Residue replacements in a minibinder against glutamate dehydrogenase

The target is glutamate dehydrogenase [NAD(P)(+)] from Monoraphidium neglectum.

Target sequence: MTTIGKSTFVIQGFGKVGSSLARHLHDLGGKVVAIADSRGATFNEGGVDVPRLLGHVYRGGSLWDFSGGTPLPSDADFLCIPCDVLVPAALGGVINARTAPRLQCKAVVEAANAPTTAEGDAILRARGIPVLPDVYANGGGIIVSFFEWVQNLQNFRWDEDDVTRRLDRYMTDSFRDIHRVSKDRGVPLRVAAYLTAVQRVAASEVNRGFAG

Starting binder sequence: SDDDDEDMKELNQLISGFEMIMNQFPPGSKLYKKIKSYIDDAKEEGPTDEIFAKLILLYIMLYLEMAAQ

All structures and outcomes here are computed predictions of the binding interface, not measurements.

Round 1 applies Gln24→Tyr/Glu50→Leu/Ala67→Trp to the starting binder, the first incumbent, and the variant is far less likely to bind, by the model. No reliable complex emerges. Binder Glu50 originally hydrogen-bonds to target Ser20 and His24 and forms a salt bridge with Arg23. Leucine can do neither, though the added aromatics may also contribute.

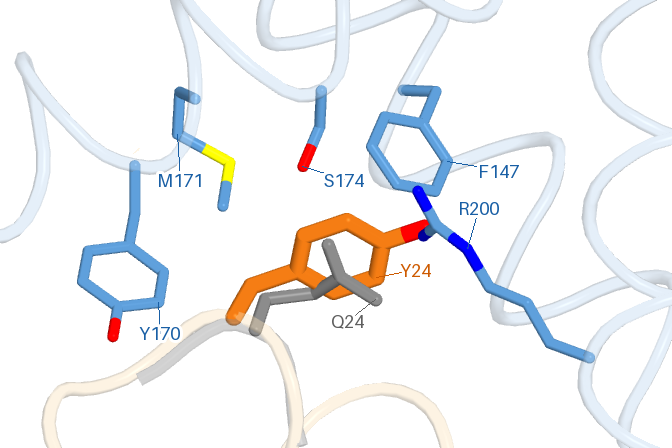
Gln24→Tyr overlaid on the earlier pose near target Phe147 and Tyr170, with the old side chain gray, the new one orange and target residues blue. Each close-up shows one of several predicted models, with close polar atoms joined by dashes; some don't hold up in repeat predictions, and the text doesn't count them.

In round 2, Gly17→Ser/Pro26→Tyr/Tyr63→Leu/Leu64→Thr is predicted to be severely damaging. The binder docks differently. Its position 63 leaves target Val85, Ala107, Leu132 and Trp149 for Pro133, while position 64 leaves Thr3, Ile4 and Phe9 for Arg200. The smaller side chains may anchor this largely nonpolar surface poorly.

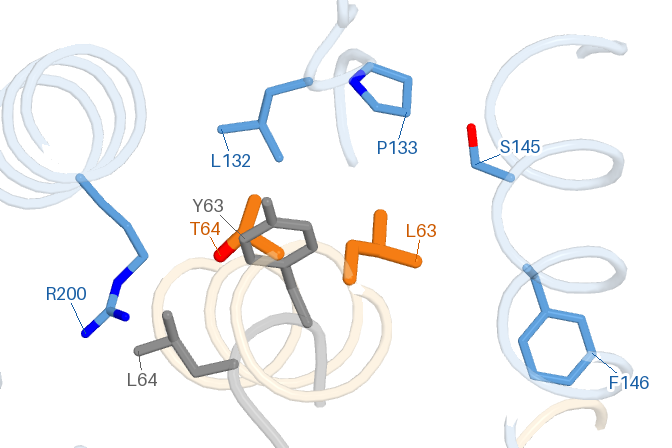
Tyr63→Leu/Leu64→Thr near target Leu132, Pro133 and Arg200, with the old binder overlaid on the new pose.

Round 3 tests Asp49→Asn/Glu50→Tyr/Lys54→Leu/Ala67→Gln, which makes binding much less likely in the model. The complex cannot be placed with confidence. Neighboring acids on the binder's third helix are removed, plausibly sacrificing attraction to target Lys16 and Arg23.

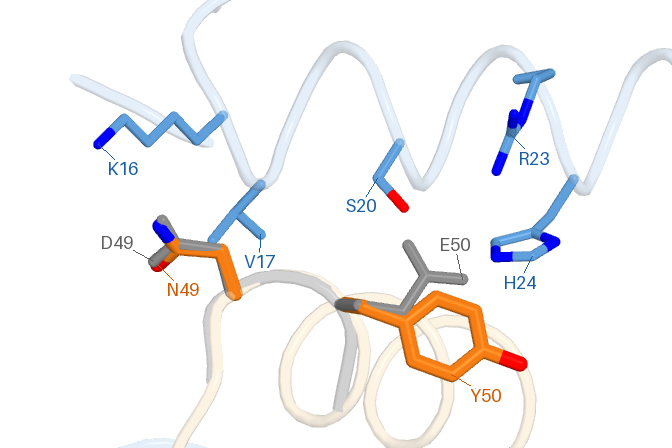
Asp49→Asn/Glu50→Tyr overlaid on the earlier pose near target Lys16, Ser20, Arg23 and His24.

With Glu10→Tyr/Leu31→Ile/Ile60→Met, round 4 is predicted to bind far more weakly. Binder Met60 keeps isoleucine's contacts with target Phe9, Leu21 and Val109 and adds Leu25 and Val87. However, binder Tyr10 gives up target Tyr136, and binder Met20, Tyr59 and Leu64 each lose packing. The local gain seems outweighed by losses elsewhere.

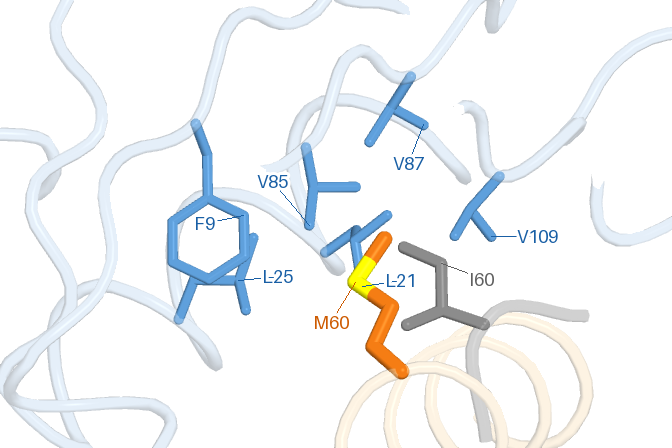
Ile60→Met among target Phe9, Leu21, Leu25, Val87 and Val109.

Round 5 introduces Ser29→Asn/Glu50→Phe/Leu64→Phe/Gln69→Glu, with heavy predicted damage. The pose shifts, taking binder Phe50 away from its predecessor's polar partners to target Phe175, and binder Phe64 to target Arg200 and Val201. A new hydrogen bond from binder Asn29 to target Glu160 apparently does not compensate.

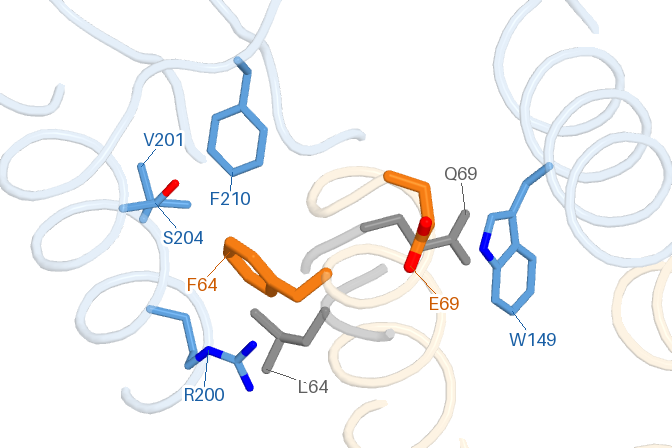
Leu64→Phe/Gln69→Glu near target Trp149, Arg200 and Val201, with the old binder overlaid on the new pose.

For Pro26→Leu/Asp49→Phe/Tyr59→Met/Gln69→Asn in round 6, weaker binding is predicted. Binder Phe49 still lies against target Lys16 and Val17 but lacks a charge to complement the lysine. Binder Met59 retains target Leu132 and gains Pro133 while losing Val109, Val135 and Ile142. Either replacement could contribute.

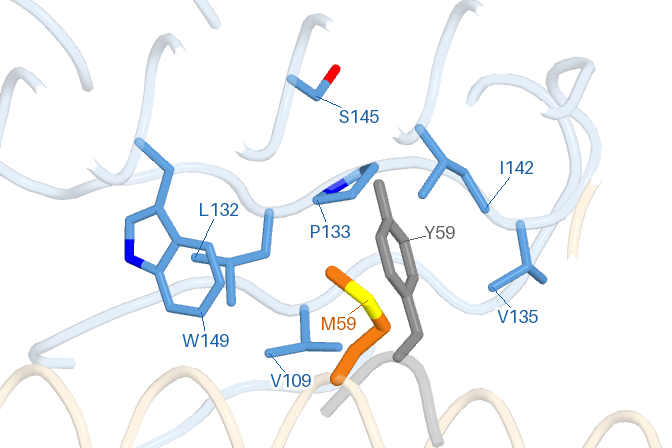
Tyr59→Met near target Val109, Leu132, Pro133 and Val135.

Round 7 combines Leu14→Val/Gly17→Ala/Phe18→Tyr/Leu62→Phe and is much less likely to bind, by the model. Binder Val14, Ala17 and Phe62 gain packing on target Tyr136, Ile143 and Trp149, respectively, but in a different pose. Binder Tyr18 loses phenylalanine's contact with target Ile142, perhaps because its hydroxyl suits that nonpolar surface poorly.

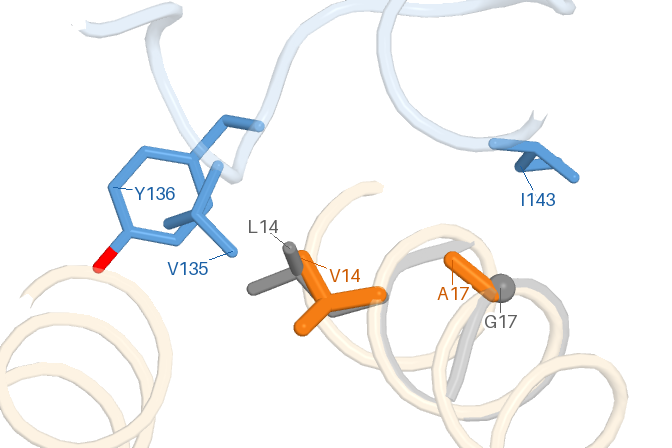
Leu14→Val/Gly17→Ala near target Val135, Tyr136 and Ile143, with the old binder overlaid on the new pose.

In round 8, Leu14→Thr/Lys34→Leu/Tyr59→Thr is predicted to be advantageous and becomes the incumbent. On the binder's first helix, Thr14 preserves packing on target Val135, hydrogen-bonds to its backbone and reaches Ile142. Threonine's hydroxyl and methyl plausibly suit this mixed surface. The smaller binder Thr59 keeps target Val109 and Leu132 but releases Ile142 and Val135, the latter now met by binder Leu55. Binder Leu34 makes no lasting target contact. No replacement can be credited alone.

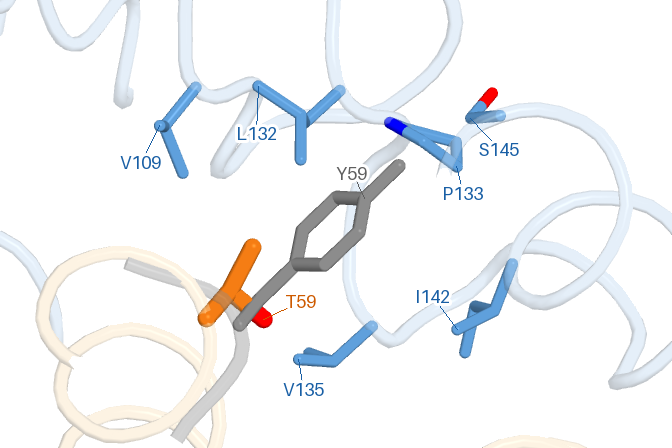
Tyr59→Thr near target Val109, Leu132, Val135 and Ile142.

Round 9 applies Ile21→Leu/Leu55→Ile/Leu64→Ala to this incumbent, and the modelled likelihood of binding falls sharply. No dependable pose is found. Alanine is probably too short to replace binder Leu64 against target Thr3, Ile4, Ser7 and Phe9. The other replacements alter side-chain branching against target Phe146 and Val135.

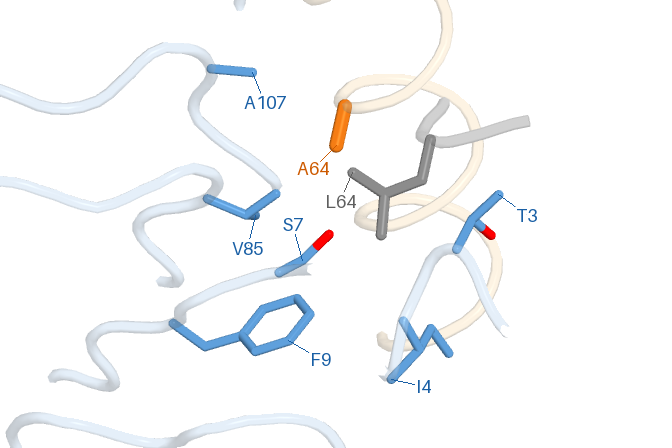
Leu64→Ala overlaid on the earlier pose near target Thr3, Ile4, Ser7 and Phe9.

Phe25→Trp/Pro26→Ser/Glu50→Ser/Leu64→Phe, in round 10, is predicted to bind much more weakly. Binder Ser50 only grazes target Ser20 and His24, losing the hydrogen bonds. Binder Phe64 stays in leucine's site, trading target Thr3 for Val85, but binder Leu57 and Ile60 both lose target Leu21. Added bulk may disturb the third helix's seating.

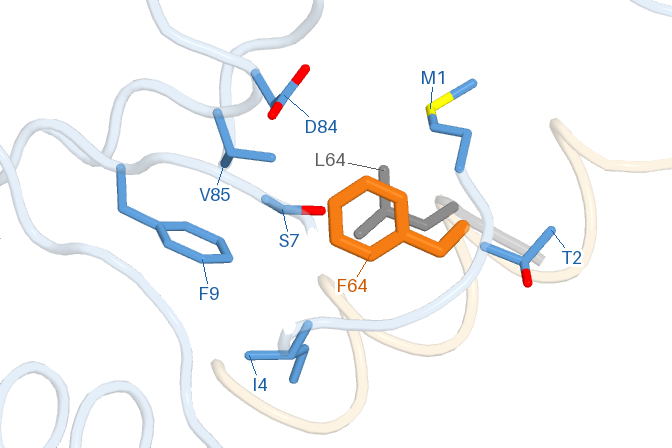
Leu64→Phe near target Ile4, Phe9 and Val85, with the old binder overlaid on the new pose.

Round 11 tests Phe52→Leu/Ala53→Arg/Leu57→Met/Tyr63→Arg, which is predicted to be highly damaging. The model settles on no convincing complex. In the incumbent, binder Ala53 sits against target Ser20, and binder Tyr63 against Val85, Ala107, Leu132 and Trp149. Long, charged arginines probably fit these sites poorly.

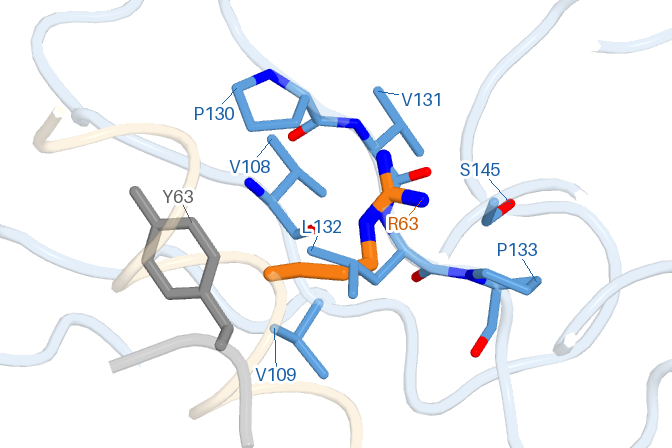
Tyr63→Arg overlaid on the earlier pose near target Val109, Pro130 and Leu132.

Round 12 brings Glu10→Gln/Gly17→Ala/Glu50→Asp/Met61→Arg, which is predicted to bind more tightly and takes over as incumbent. Binder Gln10 still packs on target Tyr136 and now hydrogen-bonds to the backbone of Val135 and Tyr136; unlike glutamate, its amide can donate such bonds. Binder Ala17 packs on target Ile142 and Ile143, where glycine offered little, although binder Thr14 loses Ile142. Binder Asp50 preserves the bonds to target Ser20 and His24, and binder Arg61 maintains contact with target Ile4. Alanine also appeared in round 7, so its value may depend on context.

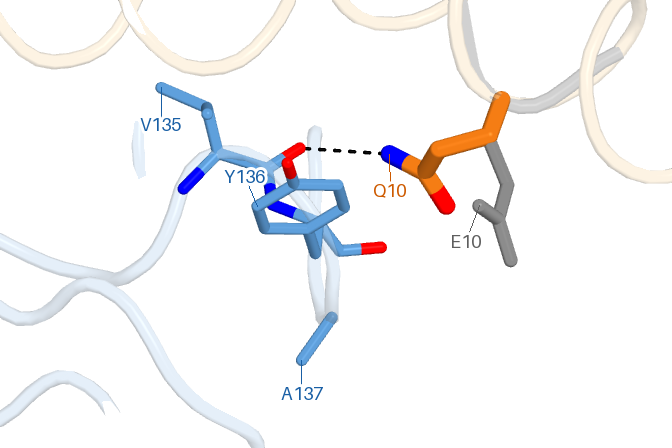
Glu10→Gln beside target Val135 and Tyr136, with the old binder overlaid on the new pose.

In round 13, Phe25→Glu/Asp50→Ser/Leu62→Val is less likely to bind than the new incumbent, by the model. Binder Glu25 abandons phenylalanine's packing on target Phe146, and binder Ser50 loses the bonds to target Ser20 and His24. Nearby binder Ala53 and Lys54 also lose contacts, suggesting that the acid helps hold this end of the helix.

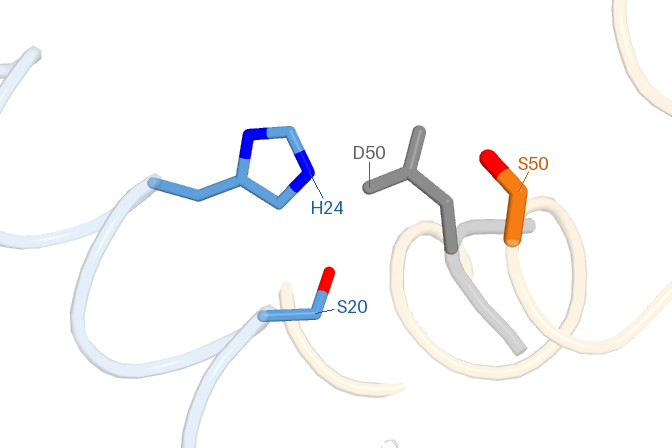
Asp50→Ser beside target Ser20 and His24.

Round 14 tries Thr59→Phe/Leu62→Ile/Leu64→Gln, which is predicted to be tolerated, with no clear change, so the incumbent stays. Binder Phe59 trades target Val109 for broader packing that includes Val135, Ile142 and Trp149. Binder Gln64 hydrogen-bonds to target Ser7 but loses Ile4 and Phe9, while binder Leu57 and Ile60 lose target Leu21. Gains and losses may cancel.

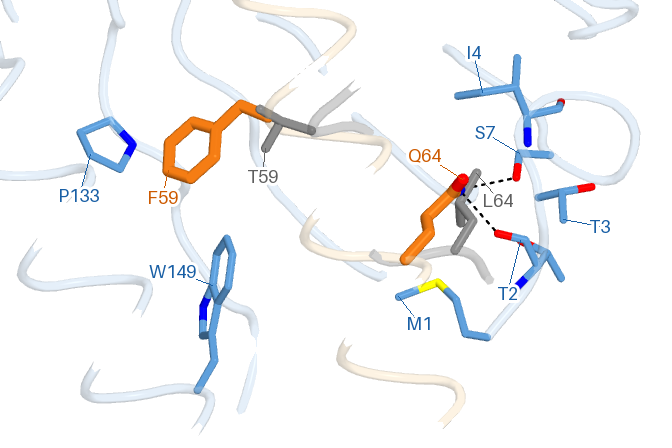
Thr59→Phe/Leu64→Gln near target Thr3, Ser7, Pro133 and Trp149.

With Gln10→Asn/Gln13→Ser/Gln24→Glu/Phe52→Leu in round 15, predicted binding is essentially unchanged, and the incumbent is kept. Binder Glu24, replacing a marginal contact, forms salt bridges with target Arg166 and Arg169 and a hydrogen bond to Tyr170. The shorter binder Asn10 loses its bonds to the target backbone, possibly offsetting that gain. Binder Leu52 retains target Tyr136 and adds Val17.

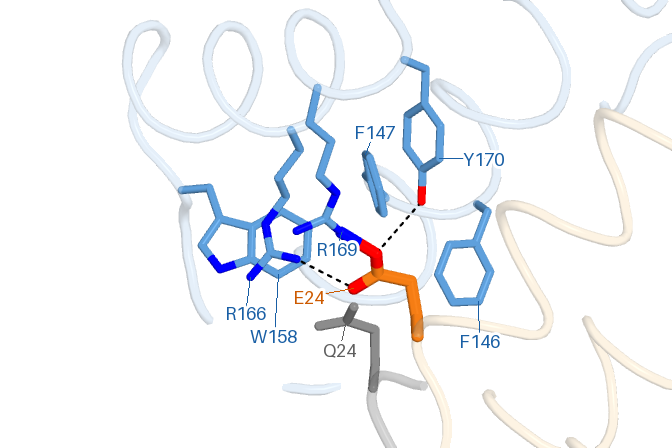
Gln24→Glu near target Phe147, Arg166, Arg169 and Tyr170.

The best design is the round 12 incumbent, carrying Glu10→Gln/Leu14→Thr/Gly17→Ala/Lys34→Leu/Glu50→Asp/Tyr59→Thr/Met61→Arg. Its interface is modelled confidently, and it is predicted to be far more likely to bind than the start.

Final binder sequence: SDDDDEDMKQLNQTISAFEMIMNQFPPGSKLYKLIKSYIDDAKEEGPTDDIFAKLILLTIRLYLEMAAQ

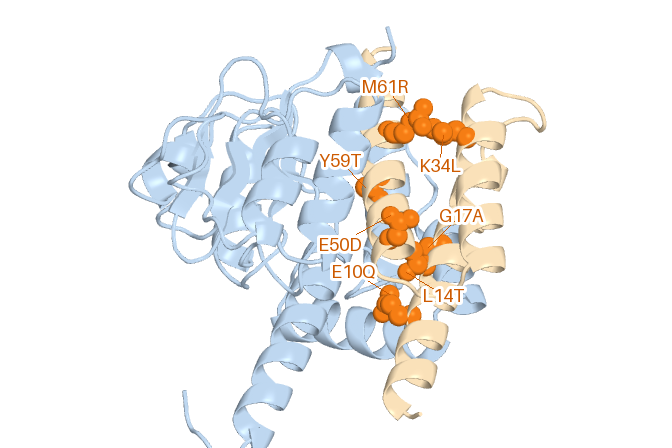
The final complex, with the target pale blue, the binder pale orange and side chains that differ from the start as orange spheres.

The predictions favor a nonpolar core with well-placed polar contacts, although no replacement was tested alone. On the binder's third helix, Ile56, Leu57 and Ile60 cover the surface around target Leu21, Tyr63 meets target Val85 and Leu132, and Leu64 meets target Ile4 and Phe9. Binder position 50 favors an acid that reaches target Ser20 and His24, while position 59 accommodates threonine or an aromatic ring. Along the binder's first helix, Gln10 and Thr14 hydrogen-bond to the target backbone around Val135, Ala17 fits against target Ile142 and Ile143, and Ile21, with loop residue Phe25, covers target Phe146.

The predictions argue against removing the binder's acids at 49 and 50, putting arginine at 53 or 63, or replacing Leu64 with alanine, threonine or phenylalanine. They also disfavor new contacts that come at the cost of the established pose.